The target is an ArnR1-like winged helix-turn-helix domain-containing protein from Nitrososphaerota. Its binding site is a broad, mostly helical surface where aliphatic and aromatic side chains lie among charged ones, most of them basic.

Target sequence: MKTLTDNNKQKSKPYLGIVEYLDFLLEATKKVNPTLRNVATVAKTISKYKYFETKSQLNKKLPKTMQYPTFNFILDYLQKTNMIQLNPDGSIVWIYPTNQKLKKRISQAKSL

The starting design, a three-helix minibinder of 79 residues: MSEEEREDYIFDFSILYQMYKDAEEYLKEKGKIEKAKRMKKYKNELLKLIKKIAENKISAEEADKLWDEAEKIFYDILN

Folding the sequences together gives this model.
Amino acid sequence: MKTLTDNNKQKSKPYLGIVEYLDFLLEATKKVNPTLRNVATVAKTISKYKYFETKSQLNKKLPKTMQYPTFNFILDYLQKTNMIQLNPDGSIVWIYPTNQKLKKRISQAKSL
Amino acid sequence: MSEEEREDYIFDFSILYQMYKDAEEYLKEKGKIEKAKRMKKYKNELLKLIKKIAENKISAEEADKLWDEAEKIFYDILN
């Protein structure tokens, strides 16, 4: 029974780094074509509220309806790039140090 | 544009900057050095854009056009 489950178990380590995730993004771009605007929108929403108890609560706060496949894809990207944390209880936390990153980037632009 | 609009655009372009930075690292890891250099070039252009937005030198219409261009360039390099 369910030898596929055993194979998935052995292959369930696909999120080892940014490289594997960008391979996945390229494949999704060919099929679904998610916009980088959508990524920025989800990130901005989580950054403004800092915490959501559930994905559903976050999805309801988005300015435009987003289909769950696209939404889940974006959440996975944000987690893999350490902008958010998805907790085992289903909650979502903004962990990216936004103000420090923005200040650093502006400072780097001035030196150019 | 208003201060609130500028903050929104700066946030958005900072996310795009991070995506370019991640893609630069990805391309280096895959041995695609010339594509990685292109990502780095446009990543640095995004810093200049963020500065101009902070200085209120870019209209919302111009920022929207530049976003569309940067998104197209991003995928053109990756493909």

Nothing here rests on measurement; structures and outcomes alike are computed.

The first variant is Gln18→Phe/Glu29→Lys. Binder Gln18 lies against target Met83 and hydrogen-bonds to Tyr96 and Arg105, while Glu29 touches target Val19. With these replacements in the sequence, predicted affinity is lower. Phe18 meets target Tyr96 and Thr98 but gives up Met83 and the hydrogen bonds. The ring may fit poorly, or the charge reversal may be responsible.

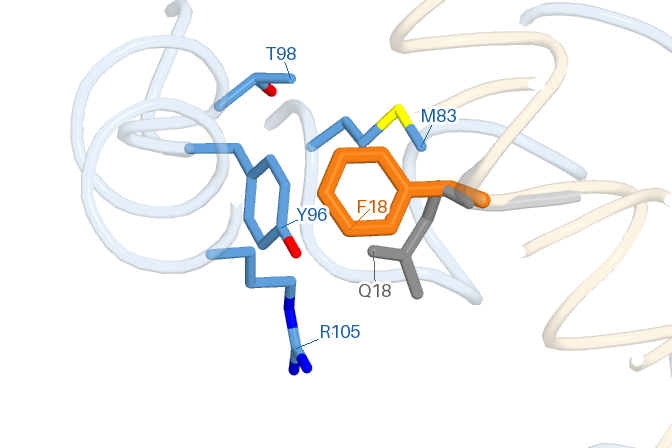
Gln18→Phe beside target Met83, Tyr96, Thr98 and Arg105, with the old side chain gray, the new one orange and target residues blue. Each close-up shows one of several predicted models, with close polar atoms joined by dashes; the text goes by what most predictions agree on, which may be fewer bonds.

In Ala23→Met/Ala54→Tyr, binder Ala23 only grazes target Leu22, and Ala54 has no lasting partner. This variant is predicted to bind more tightly than the start and becomes the working design. Met23 brushes target Leu22 and Leu26, and Tyr54 reaches target Ile106. The larger side chains probably cover hydrophobic surface that alanine leaves open.

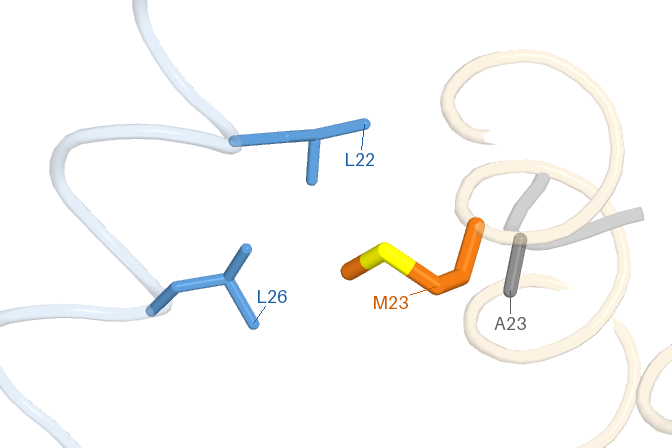
Ala23→Met beside target Leu22 and Leu26.

Phe11→Asn/Asp22→Glu alters the first helix, where Phe11 sits among target Ala43, Lys44, Ser47, Trp94 and Thr98, and Asp22 hydrogen-bonds to target Tyr77. The modelled grip loosens greatly. No reliable bound arrangement emerges, so contacts cannot explain the result, although a small amide seems a poor substitute for a packed ring.

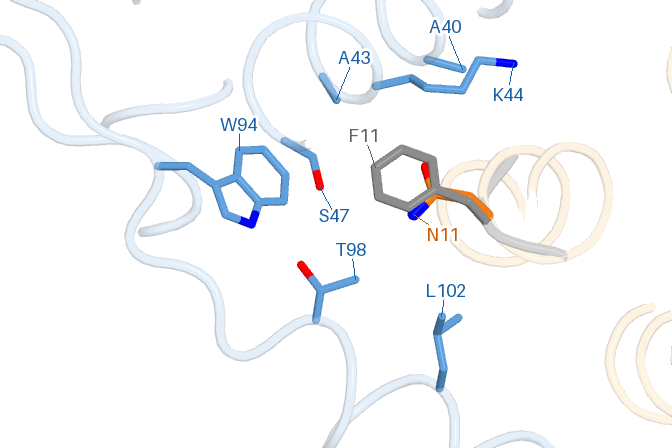
Phe11→Asn, laid onto the earlier design's pose, near target Ala43, Lys44 and Trp94.

Phe11→Trp/Tyr26→Ile/Leu78→Gly changes the same ring along with Tyr26, which spans target Val19, Leu22, Asp23 and Leu26, and Leu78, which also touches target Leu26. Relative to the working design, the variant is predicted to be a far poorer binder. It too cannot be placed with confidence. Tryptophan may be too large, and glycine may destabilize the third helix.

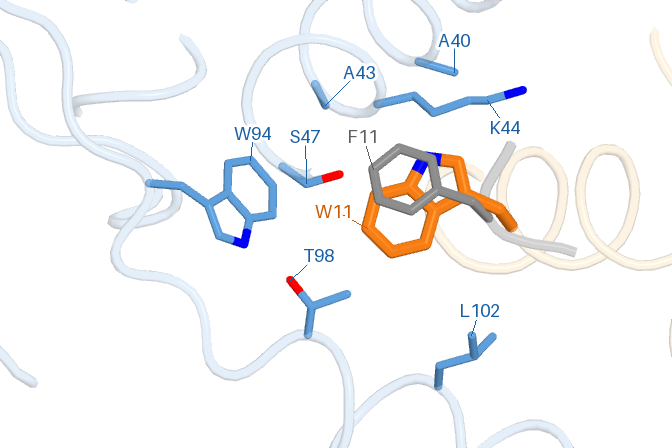
Phe11→Trp among target Ala43, Lys44, Ser47 and Trp94.

Of the residues replaced in Asp22→His/Glu25→Leu/Asp76→Ala, only Asp22 has a steady partner, target Tyr77. The replacements strengthen computed binding and are carried forward. His22 keeps the hydrogen bond and adds contact with target Thr81, Leu25 meets target Tyr15, and Ala76 stays unengaged. Extra packing around a preserved polar bond is a plausible cause.

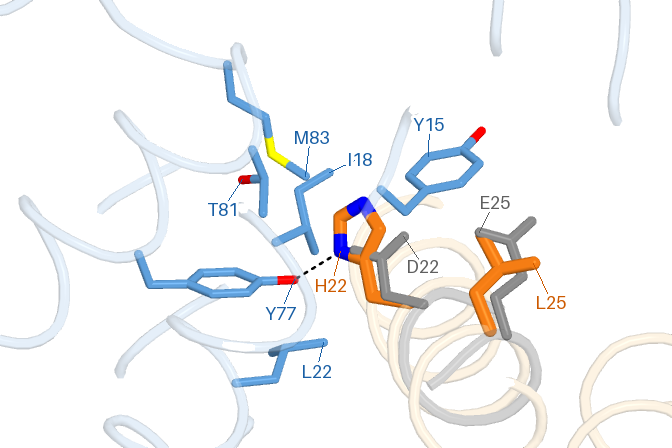
Asp22→His/Glu25→Leu with target Tyr15, Tyr77 and Thr81.

Phe11→Leu/Glu71→Gln replaces the ring beside target Trp94 and a glutamate that hydrogen-bonds to the backbone of target Leu36. Versus the working design, this is expected to be much the weaker binder. Gln71 keeps that bond and adds one to the backbone of target Arg37, but Leu11 retains only target Lys44. The underfilled pocket is therefore the likelier cause.

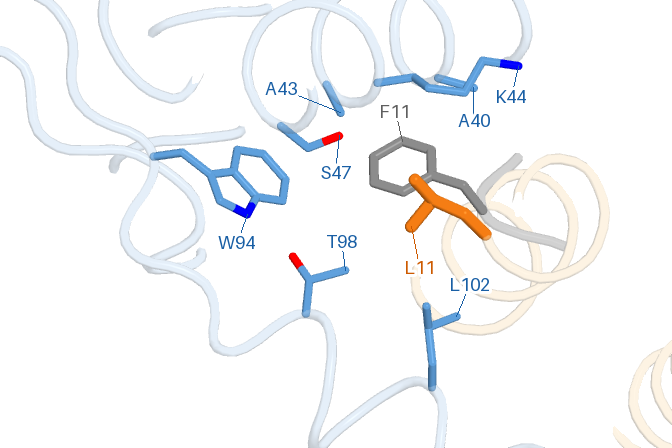
Phe11→Leu among target Ala43, Lys44, Trp94 and Thr98.

Phe11→Pro/Leu78→Tyr pairs a change in that pocket with one at Leu78, now only skimming target Leu26. Once both are in place, predicted affinity is far lower. Tyr78 settles against target Leu26, but Pro11 touches only target Lys44. Proline lacks a backbone amide hydrogen and may also distort the first helix.

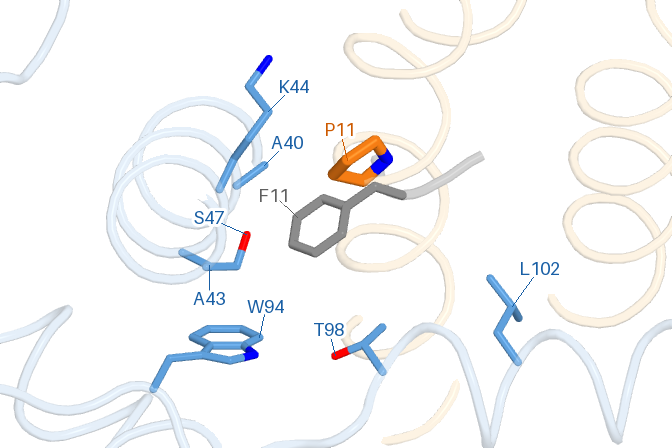
Phe11→Pro near target Lys44, Ser47 and Trp94.

Phe11→Ile/Glu29→Arg replaces the pocket ring and the glutamate resting on target Val19. The prediction is for looser binding than in the working design. Arg29 still touches Val19, whereas Ile11 holds only target Lys44. A short branched chain apparently cannot span the surface that a phenyl ring covers.

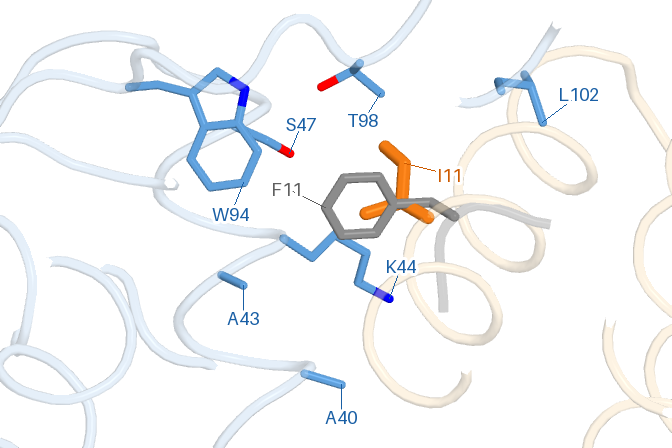
Phe11→Ile among target Ala43, Lys44, Trp94 and Leu102.

Glu29→Lys/Glu71→Arg reverses two binder charges, one beside target Val19 and one at the backbone of target Leu36. The computed grip loosens sharply. Both new residues still touch those partners, but Arg71 loses the hydrogen bond, as expected of a side chain that cannot accept one. Repulsion may contribute, since target Lys11 and Lys13 lie near binder position 29, and target Arg37 adjoins Leu36.

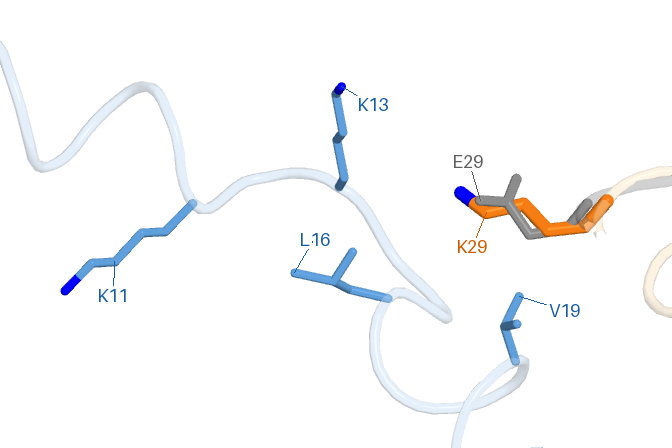
Glu29→Lys with target Lys11, Lys13, Leu16 and Val19.

In Tyr26→Pro/Glu71→Val, both outgoing residues combine packing with a hydrogen bond, to target Asp23 and Leu36 respectively. Relative to the working design, the pair makes a poorer predicted binder. Pro26 touches target Ile18 and Leu22, and Val71 stays on target Leu36, but neither bond survives. Those losses, or helix strain from proline, could account for the decline.

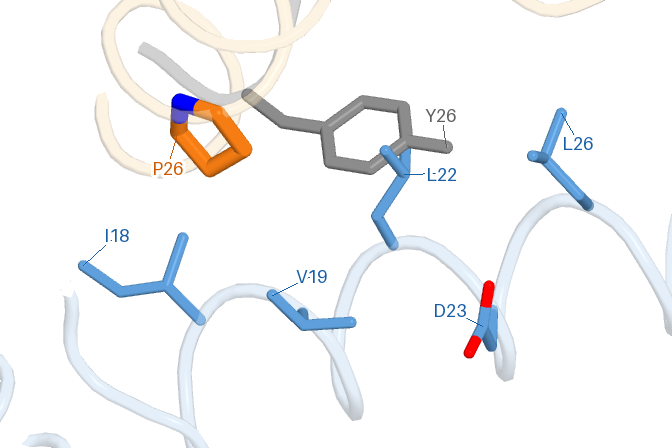
Tyr26→Pro beside target Ile18, Val19, Leu22, Asp23 and Leu26.

Ser14→Phe/Tyr75→Gln replaces a serine that scarcely reaches target Leu102 and Arg105, and a tyrosine lying on target Leu36. It strengthens predicted binding, and both replacements join the working design. Phe14 nestles among target Tyr96, Thr98, Lys101, Leu102 and Arg105, while Gln75 nearly lets go of Leu36. Burial of the new ring probably outweighs that loss.

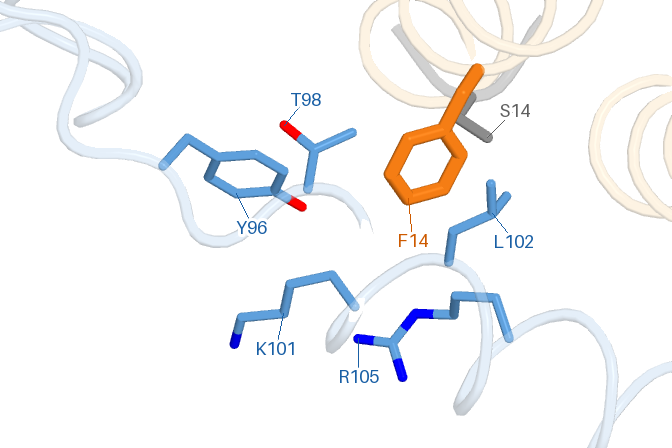
Ser14→Phe among target Tyr96, Thr98, Lys101, Leu102 and Arg105.

Tyr26→Leu/Lys52→Ala exchanges the tyrosine bonded to target Asp23 and a lysine with no steady contact. The variant is predicted to bind about as well as the working design, which stays as it is. Leu26 covers target Leu22, Asp23 and Leu26 without the hydrogen bond, and Ala52 meets target Leu112. Packing may thus matter more than the hydroxyl at binder position 26.

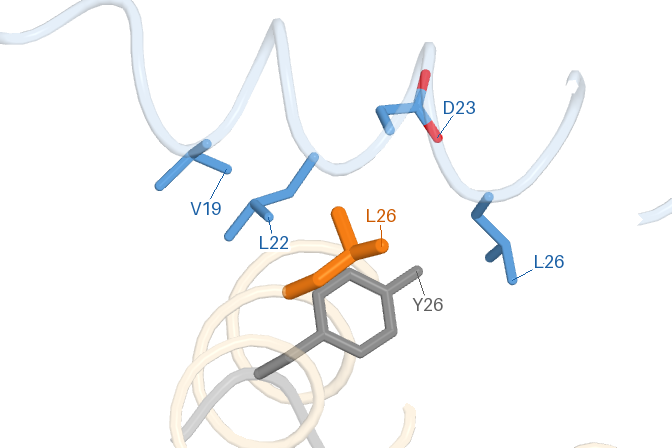
Tyr26→Leu beside target Val19, Leu22, Asp23 and Leu26.

In Gln18→Leu/Lys21→Glu, the outgoing glutamine touches target Met83 and hydrogen-bonds to Tyr96, and the lysine sits near the like charge of target Arg105. With both replaced, computed affinity is higher, and the pair is kept. Leu18 lies against target Met83 and Tyr96, and Glu21 forms a salt bridge with Arg105. Turning repulsion into attraction probably helps, and leucine preserves the Met83 contact that phenylalanine loses.

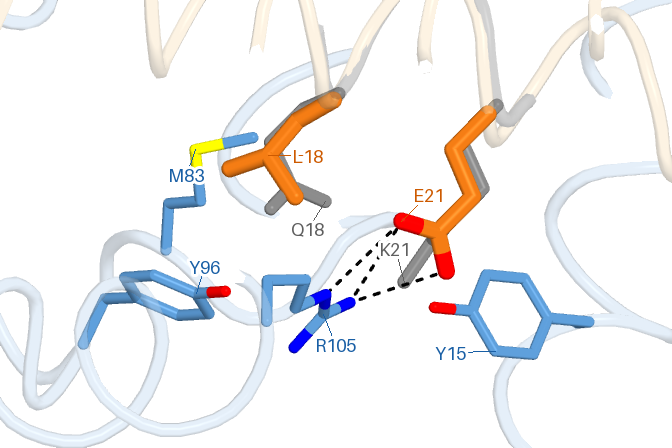
Gln18→Leu/Lys21→Glu with target Tyr15, Met83, Tyr96 and Arg105.

Met23→Phe/Leu78→Arg enlarges a residue now resting on target Leu22 and another at the fringe of target Leu26. Predicted binding is about the same as in the working design, so neither is adopted. Phe23 covers both target leucines and Arg78 reaches Leu26, but binder Glu71 loses a backbone bond to target Arg37. Gains and losses may cancel.

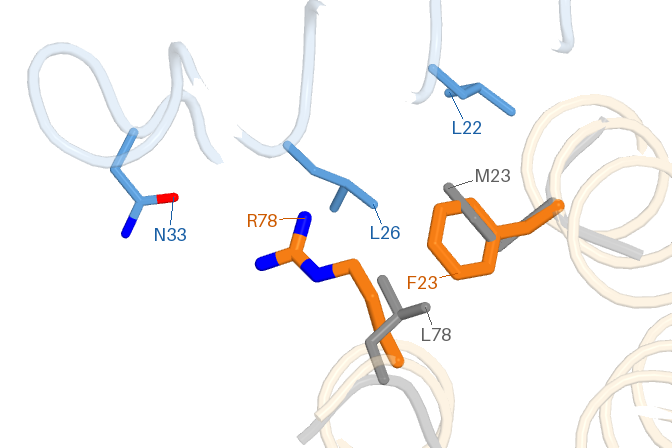
Met23→Phe/Leu78→Arg near target Leu22, Leu26 and Asn33.

Phe14→Lys/Gln75→Leu replaces the ring held among target Tyr96, Thr98, Lys101 and Leu102, and the glutamine grazing target Leu36. The modelled grip loosens. Lys14 hydrogen-bonds to target Asn99 but keeps only Leu102 of the ring's partners, and Leu75 finds no steady contact. The new bond probably cannot repay the lost aromatic packing, especially in basic surroundings.

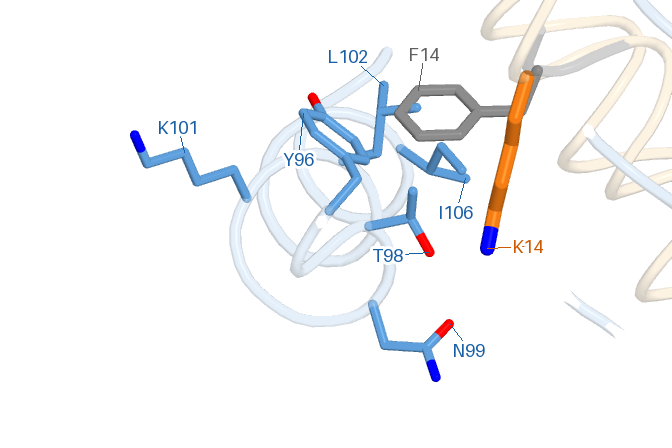
Phe14→Lys among target Tyr96, Asn99, Lys101 and Leu102.

In Asp8→Glu/Leu25→His, the original aspartate forms a salt bridge with target Lys48, and the leucine now only brushes target Tyr15. Relative to the working design, the variant is a roughly equivalent predicted binder and is not retained. Glu8 keeps the bridge and His25 leans on Tyr15, suggesting that both positions tolerate some variation.

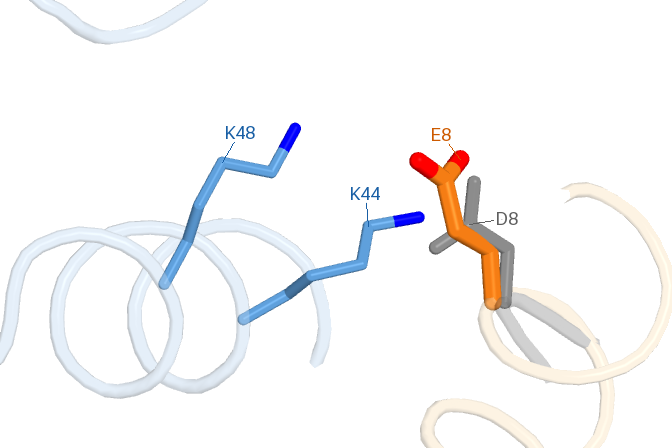
Asp8→Glu beside target Lys44 and Lys48.

Phe11→Ile/Leu47→Met changes the ring beside target Trp94 and a second-helix leucine touching target Arg105. The pair weakens predicted binding. Met47 spreads over target Leu102, Arg105, Ile106 and Ala109, yet Ile11 again holds only target Lys44. Wider contact elsewhere apparently does not make up for the vacated pocket.

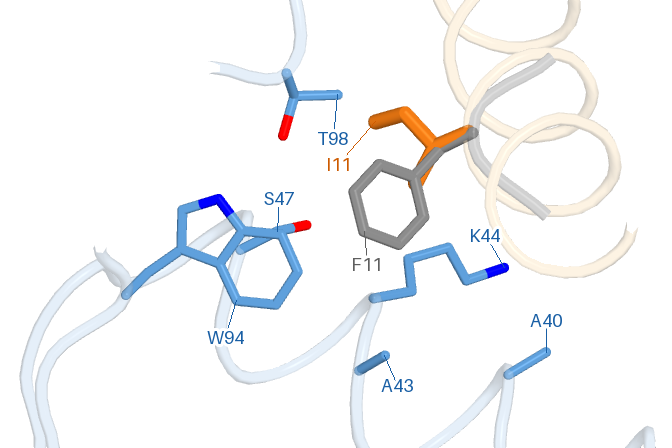
Phe11→Ile among target Ala43, Lys44, Ser47, Trp94 and Thr98.

The best design overall carries Ser14→Phe/Gln18→Leu/Lys21→Glu/Asp22→His/Ala23→Met/Glu25→Leu/Ala54→Tyr/Tyr75→Gln/Asp76→Ala and is predicted to bind far better than the start.

Its sequence: MSEEEREDYIFDFFILYLMYEHMELYLKEKGKIEKAKRMKKYKNELLKLIKKIYENKISAEEADKLWDEAEKIFQAILN

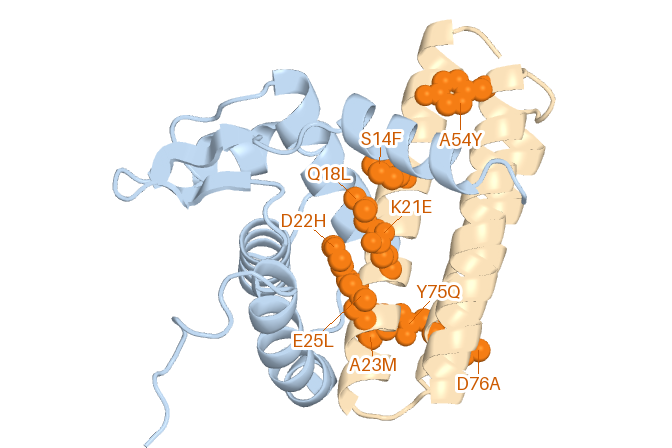
The whole final complex, with the target pale blue, the binder pale orange and side chains that differ from the start as orange spheres.

The predictions favor a binder whose first helix carries most of the interface, although individual roles are inferred because no replacement is tested alone. They favor phenylalanine at binder position 11, against target Ala43 and Trp94, and at position 14, between target Tyr96 and Leu102. Leucine suits position 18, an acid at 21 complements target Arg105, and histidine at 22 both packs and hydrogen-bonds. Position 26 appears to need bulk, from tyrosine or leucine, while binder Met23 and Tyr54 extend the hydrophobic cover. On the third helix, a hydrogen-bond acceptor at 71 suits the target backbone at Leu36 and Arg37. The predictions argue against replacing either phenylalanine, putting proline or glycine into the contacting helices, and placing positive charge at binder positions 14, 21, 29 or 71, near the target's own basic residues.